Engineer: A phenylalanine sits on a helix of our target, the acyl carrier protein from Rothia, at the site this nanobody faces.

The target sequence: MTETPVNTASLEEFVTQQVIDMGVPASTVKLDAKIDSMGLDSLDVVELTQAVKKQLMIPVKPKDFENAATLQDAVDVIREKAQEK

The starting nanobody: EVQLVESGGGVVQPGGSLRLSCAASGFTVSGNILYWYRQAAGIERELIASIIDDGDTHYVDSVKGRFTISRDNSENTMYLQMNSLRAEDTGLYYCAKLSFLDADEYSYGGRHYIVWGQGTLVTVSS

The two are predicted to dock like this:
Amino acid sequence: MTETPVNTASLEEFVTQQVIDMGVPASTVKLDAKIDSMGLDSLDVVELTQAVKKQLMIPVKPKDFENAATLQDAVDVIREKAQEK
Amino acid sequence: EVQLVESGGGVVQPGGSLRLSCAASGFTVSGNILYWYRQAAGIERELIASIIDDGDTHYVDSVKGRFTISRDNSENTMYLQMNSLRAEDTGLYYCAKLSFLDADEYSYGGRHYIVWGQGTLVTVSS
């Protein structure tokens, strides 16, 4: 059995993978997709927040995503919070 | 194949400094999420520092202000500068890379995993 590793693991890929792990079909997860269209709710945002804090040590809160419409918007929020030390 | 090789560990006195190196092959240090972990005897590995693909860095409180991640894209190497070392910093230090298995429409979604180096020993003793 052969694994097919991804050579690059950016923040975009991290967030994409977290959403897939939450149960969103991989074929529907796109950075320009609206978060609502992927079926993600407030509990899913909390889960994403916890993964980011635990695995990247970036201090995001669920409120930080209140204005994020697309998955790319969520990534942009995380990058902005990453710059706050 | 993705590989990480740590170096630069050694014996230092409290208050001293060391710079650890993590030489990478099979990927570029830029554009990736990388970590430093440490493991003291009898304790699970603990994450102490991270750097994301754009270069932003984060640290646990116990090392914040004393440790600094950096990377040199021309040498494809990540560094950990450790200053003001304390006895509790003694341990085996690992660099690590976040990796994902590729996802496609008919397979399990991609899963992340950590690629580990072999570790470099840091001993802080008076």

Analyst: Every structure and binding outcome here comes from computation, with nothing measured. Numbering runs sequentially along each chain, without an antibody scheme, and all changes are in the binder.

Engineer: What's the likely effect of Asp56→Ser, in CDR2?

Analyst: Likely a large gain in binding. Aspartate rests against target Ala82 and Gln83, while serine keeps only Ala82. Binder Asp54 now hydrogen-bonds to Gln83, and binder Tyr35 to the target's Gln55 backbone, though binder Asp102 loses its packing against target Val6. Removing a charge from this acidic loop may help its neighbours settle. This becomes the current lead.

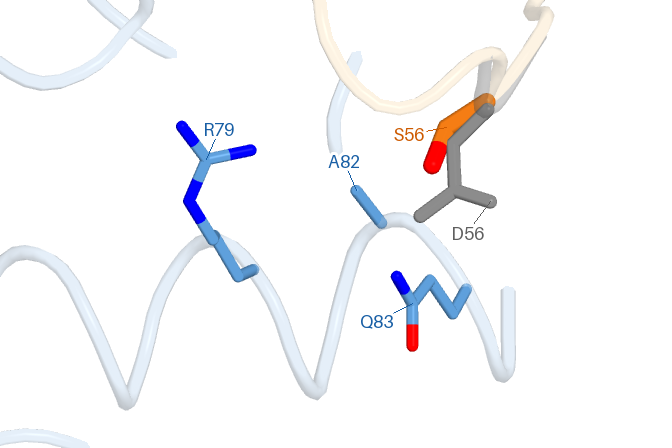
Asp56→Ser near target Arg79, Ala82 and Gln83, with the old side chain gray, the new one orange and target residues blue. Throughout, dashed lines are the polar contacts of just the one model drawn; the text counts only contacts that most of the models share.

Engineer: What does Ser50→Arg + Asp53→Tyr + Leu98→Ala + Ser107→Met do to the strength of the complex?

Analyst: It's predicted to weaken it greatly, and no reliable pose emerges. In the lead, Ser50 bonds to the target's Leu56 backbone, Asp53 forms a salt bridge with target Arg79, and Leu98 lies against target Phe14. Disturbing any of these could be responsible.

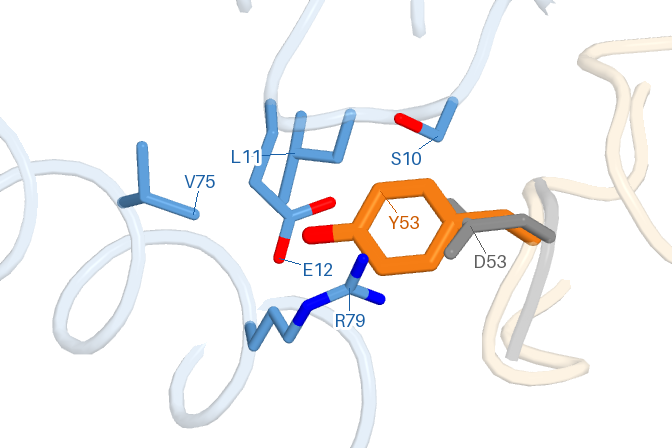
Asp53→Tyr laid onto the earlier pose, near target Ser10, Leu11 and Arg79.

Engineer: Is Gly110→Asn, in CDR3, an upgrade over the current lead?

Analyst: No, it's a predicted sideways move. Glycine grazes target Gln17, Ile20 and Asp21, whereas asparagine finds no lasting partner. Binder Arg111 gains a hydrogen bond to Gln17 without evident benefit, so the lead stays.

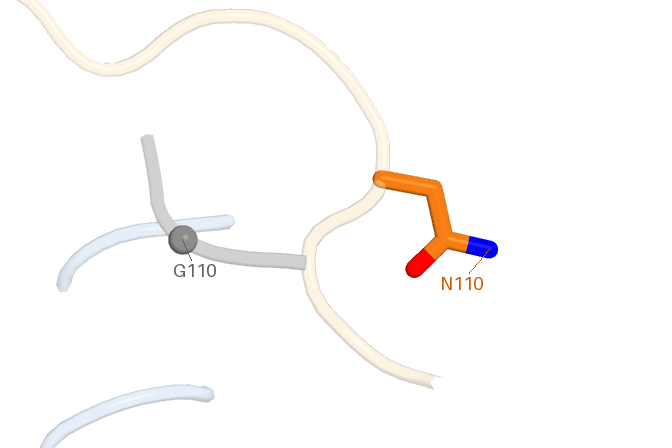
Gly110→Asn, with the old binder laid onto the new pose.

Engineer: What's the likely effect of Ile33→Asn + Ser50→Val + Asp54→Arg + Asp102→Gln?

Analyst: Likely a large loss, with the binder's placement uncertain. Ile33, in CDR1, normally meets target Phe14 and Leu56, a greasy surface that should suit asparagine poorly. Arginine at 54 would also face target Arg79 with a like charge. Neither suspicion is isolated here.

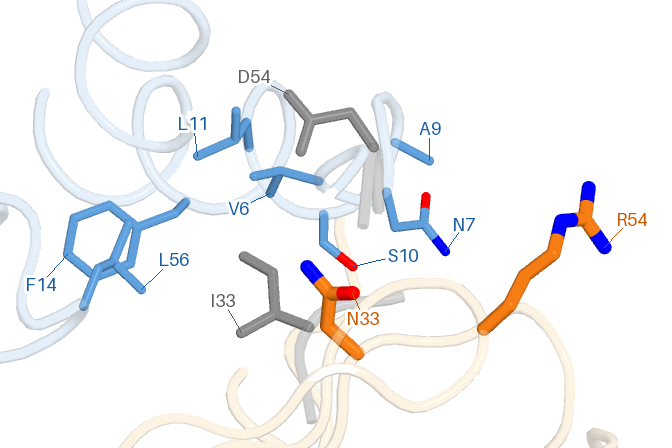
Ile33→Asn + Asp54→Arg, shown with target Ala9, Phe14 and Leu56.

Engineer: What does Phe100→His do to the strength of the complex?

Analyst: It weakens the modelled complex sharply. This CDR3 phenylalanine nestles among target Ala9, Glu13, Phe14 and Gln17. Histidine keeps the polar pair but loses Ala9 and Phe14, suggesting that the ring's hydrophobic character matters.

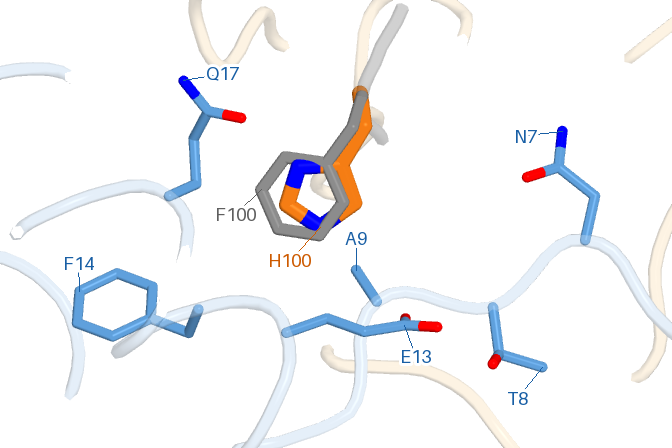
Phe100→His among target Ala9, Glu13, Phe14 and Gln17.

Engineer: Is Ser107→Leu + Tyr108→Phe an upgrade?

Analyst: No, it's a predicted downgrade. In CDR3, Ser107's backbone hydrogen bond with target Ala26 dwindles to a glancing contact, and position 108 lets go of target Pro25. The more hydrophobic pair apparently holds this stretch less well.

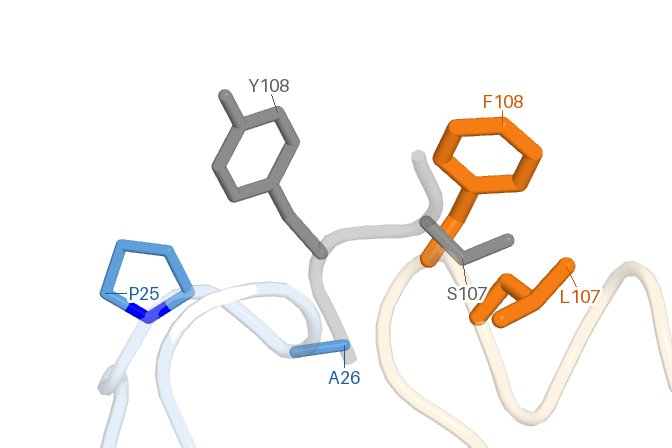
Ser107→Leu + Tyr108→Phe near target Pro25 and Ala26.

Engineer: What should we expect from Ile33→Pro + Tyr35→Asn + Ser56→Ala + Phe100→Tyr?

Analyst: Likely a large loss in binding, without a trustworthy pose. Ile33 pairs backbone to backbone with target Ala9, which proline, rigid and lacking an amide hydrogen, could disrupt. Tyr35's bond to target Gln55 is also at risk, and the added hydroxyl at 100 can't be judged separately.

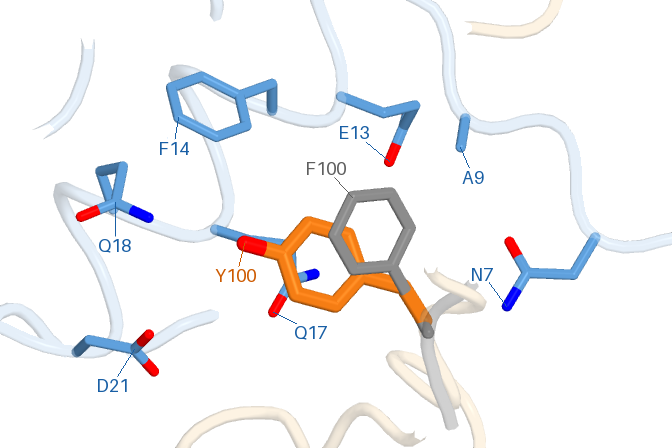
Phe100→Tyr laid onto the earlier pose, near target Phe14 and Gln17.

Engineer: How does Asp54→Tyr + Phe100→Lys + Glu105→Ala + Gly110→Thr affect the complex's strength?

Analyst: It's expected to weaken it severely, and the geometry is unresolved. Glu105 and Gly110 have little contact to lose. Likelier causes are removing Asp54's salt bridge to target Arg79 and placing a charged lysine beside target Phe14.

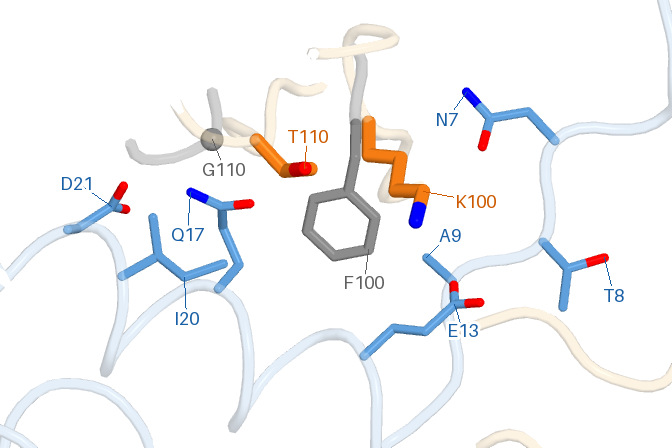
Phe100→Lys + Gly110→Thr near target Glu13, Gln17 and Asp21.

Engineer: Does Ile52→Arg + Tyr108→Trp improve on the current lead?

Analyst: No, it's a steep predicted downgrade, with no dependable pose. Ile52, in CDR2, lightly contacts target Leu11, Leu56, Ile58, Arg79 and Ala82. Arginine would bring bulk and charge into a mostly hydrophobic spot beside another arginine. Tryptophan may also upset the contact with target Pro25.

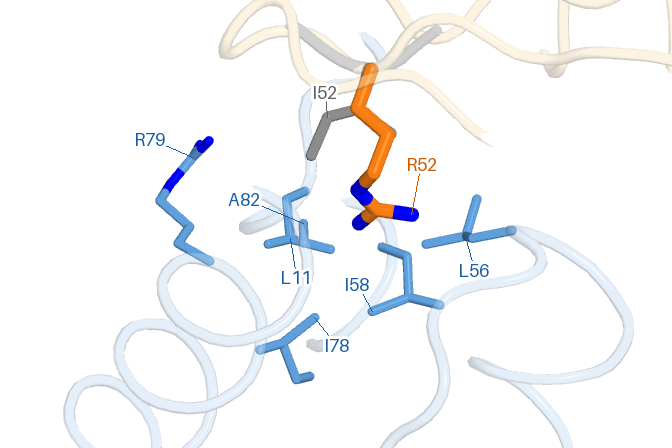
Ile52→Arg laid onto the earlier pose, among target Leu11, Leu56, Ile58 and Arg79.

Engineer: What's the likely effect of Asp102→Gly?

Analyst: Likely no real change. This CDR3 aspartate only brushes target Thr4, and glycine has no consistent contact. Binder Val2 and Lys97 settle against target Asn7, but the lead stands.

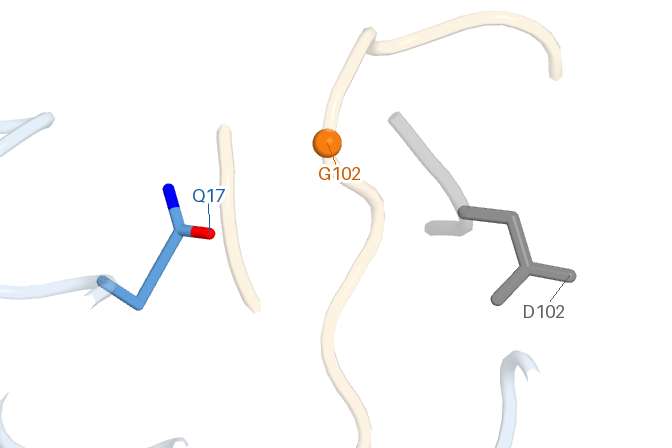
Asp102→Gly, with the old binder laid onto the new pose and target Gln17 drawn.

Engineer: What does Asp54→Gln do to the strength of the complex?

Analyst: It's predicted to weaken it greatly. Glutamine still touches target Arg79, but the salt bridge and the hydrogen bond to target Gln83 are gone. Binder His58 also shifts its bond from the backbone of target Ala82 to that of Met57. Polarity alone seems a poor substitute for the negative charge.

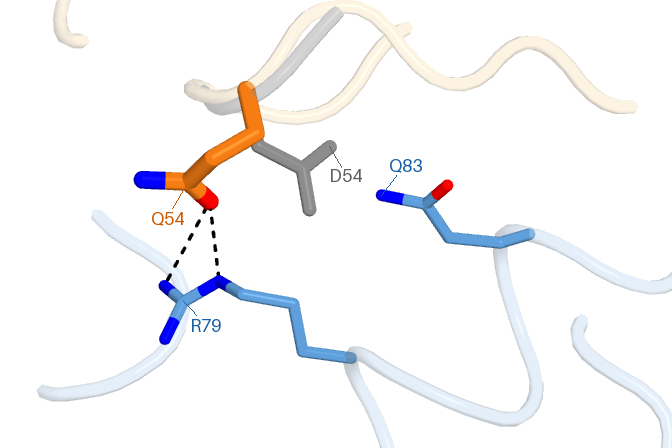
Asp54→Gln beside target Arg79 and Gln83.

Engineer: Is Gly31→Ala + Arg111→Gly an upgrade?

Analyst: Yes, it's a predicted upgrade, and both changes carry forward. Position 31, in CDR1, skims target Thr8, Ala9 and Ser10 before and after. Position 111, in CDR3, grazes target Gln17 and now Asp21 too. These faint contacts don't explain the gain.

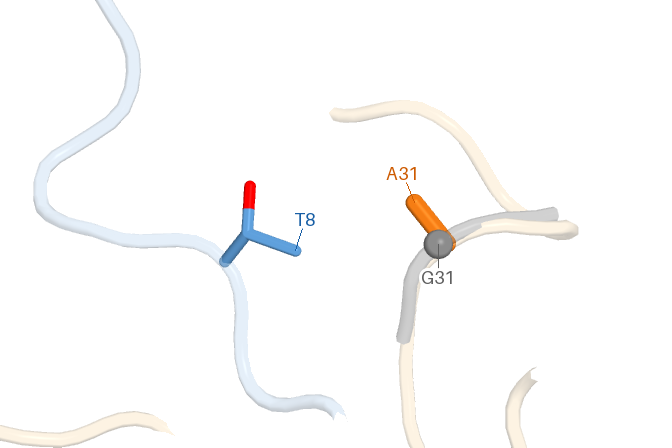
Gly31→Ala beside target Thr8.

Engineer: What's the likely effect of Phe100→Ile + His112→Tyr?

Analyst: Likely a loss in binding. Tyr112 gains a hydrogen bond to target Gln55, and position 100 moves its backbone bond from target Asn7 to Val6. But isoleucine, like histidine, misses target Phe14, so reach and shape may matter alongside hydrophobicity.

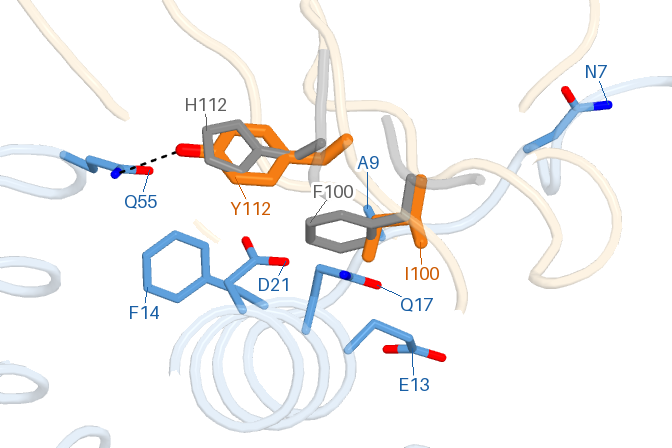
Phe100→Ile + His112→Tyr with target Phe14, Gln17 and Gln55.

Engineer: What does Phe27→Met + Lys97→Arg do to the complex?

Analyst: It weakens predicted binding greatly. Lys97, in CDR3, bonds to the target's Asn7 backbone, whereas arginine only skirts that loop, and binder Leu98 loses target Ala9. Position 27 goes from no stable contact to grazing Asn7. Arginine's broader tip may fit poorly, though methionine could contribute.

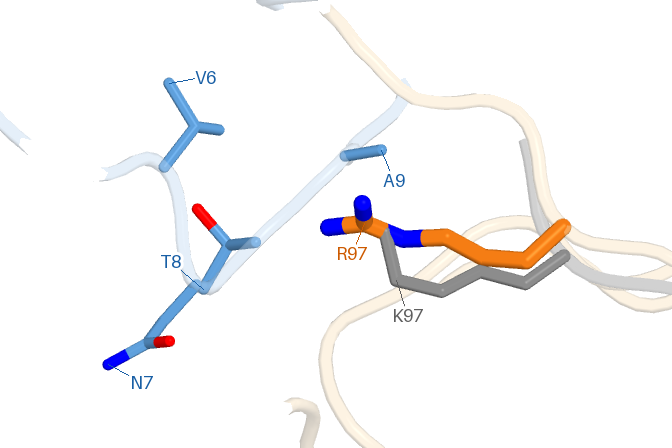
Lys97→Arg along target Val6, Asn7, Thr8 and Ala9.

Engineer: Is Ile33→Arg + Phe100→Asn an upgrade over the current lead?

Analyst: No, it's a large computed downgrade, and the binder can't be placed with confidence. Both original side chains lean on target Phe14, so charged and polar replacements probably dismantle that hydrophobic cluster.

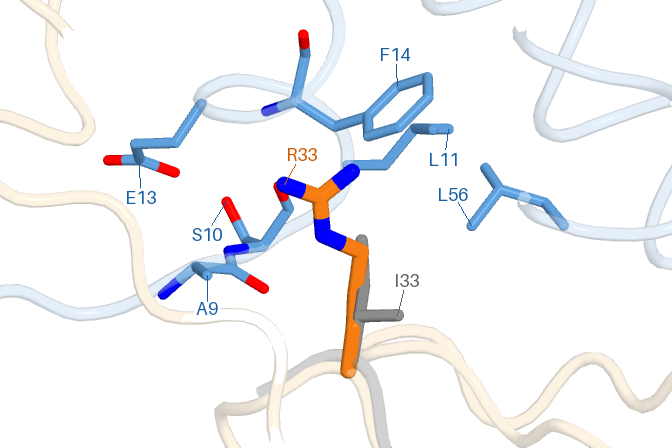
Ile33→Arg laid onto the earlier pose, near target Ala9, Phe14 and Leu56.

Engineer: What should we expect from Ala31→Phe + Asp53→Tyr?

Analyst: Likely a large loss, again with no settled pose. Asp53 bonds to the target's Leu11 backbone and pairs with its Arg79, despite target Glu12 nearby. Tyrosine forfeits that charge, while phenylalanine may crowd the target's Thr8 loop. Both mutants carrying Tyr53 fare badly, but neither isolates it.

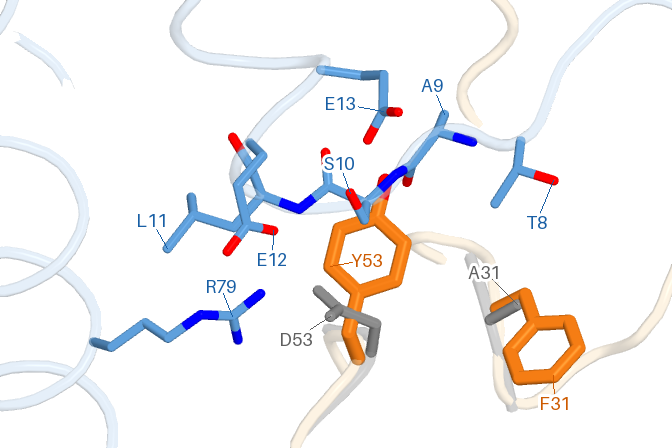
Ala31→Phe + Asp53→Tyr laid onto the earlier pose, near target Thr8, Leu11 and Arg79.

Engineer: What does Phe27→Tyr + His58→Arg + Gly110→Asn + Ile114→Arg do to the strength of the complex?

Analyst: It's predicted to strengthen it, making this the current lead. In CDR2, His58 bonds to the target backbone at Ala82, while arginine reaches Met57 and Lys81 as well. Its long side chain and multiple donors plausibly suit those carbonyls. Tyr27 now brushes target Asn7, and Asn110 and Arg114 brush target Gln55. Binder Ile52 gains packing against target Leu56, while Ile33 loses it against target Ala9. No single change can take the credit.

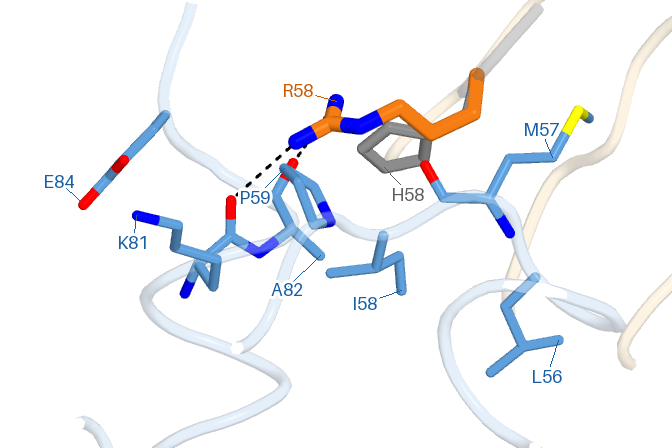
His58→Arg near target Met57, Lys81 and Ala82.

Engineer: Which design comes out best overall?

Analyst: That one, with predicted binding far better than the start's. It carries Phe27→Tyr + Gly31→Ala + Asp56→Ser + His58→Arg + Gly110→Asn + Arg111→Gly + Ile114→Arg.

Its sequence: EVQLVESGGGVVQPGGSLRLSCAASGYTVSANILYWYRQAAGIERELIASIIDDGSTRYVDSVKGRFTISRDNSENTMYLQMNSLRAEDTGLYYCAKLSFLDADEYSYGNGHYRVWGQGTLVTVSS

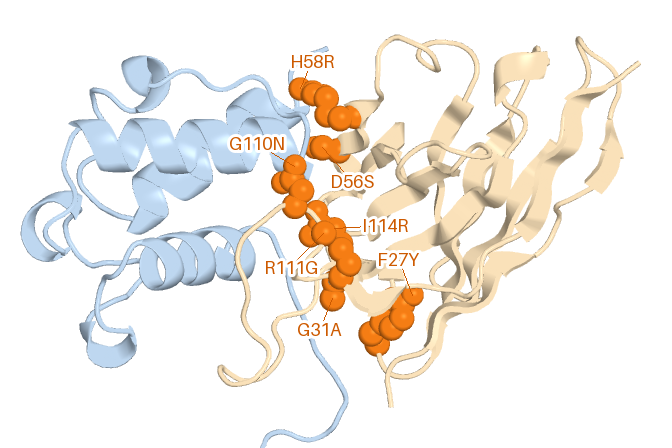
The whole final complex, with the target pale blue, the binder pale orange and side chains that differ from the start as orange spheres.

Engineer: So what does this target want from a binder?

Analyst: The predictions favor hydrophobic cover for target Phe14 and Leu56, supplied by binder Phe100, Ile33, Leu98 and Ile52. They also favor negative charge facing target Arg79, from binder Asp53 and Asp54, with a small, neutral serine at 56. Single changes support Phe100, Asp54 and Ser56 most directly. Combined changes point to Arg58 and Lys97 as hydrogen-bond donors to the target backbone. Avoid putting polar or charged groups in the hydrophobic cluster, neutralizing Arg79's partners, or assuming that a similar side chain will keep the same contacts.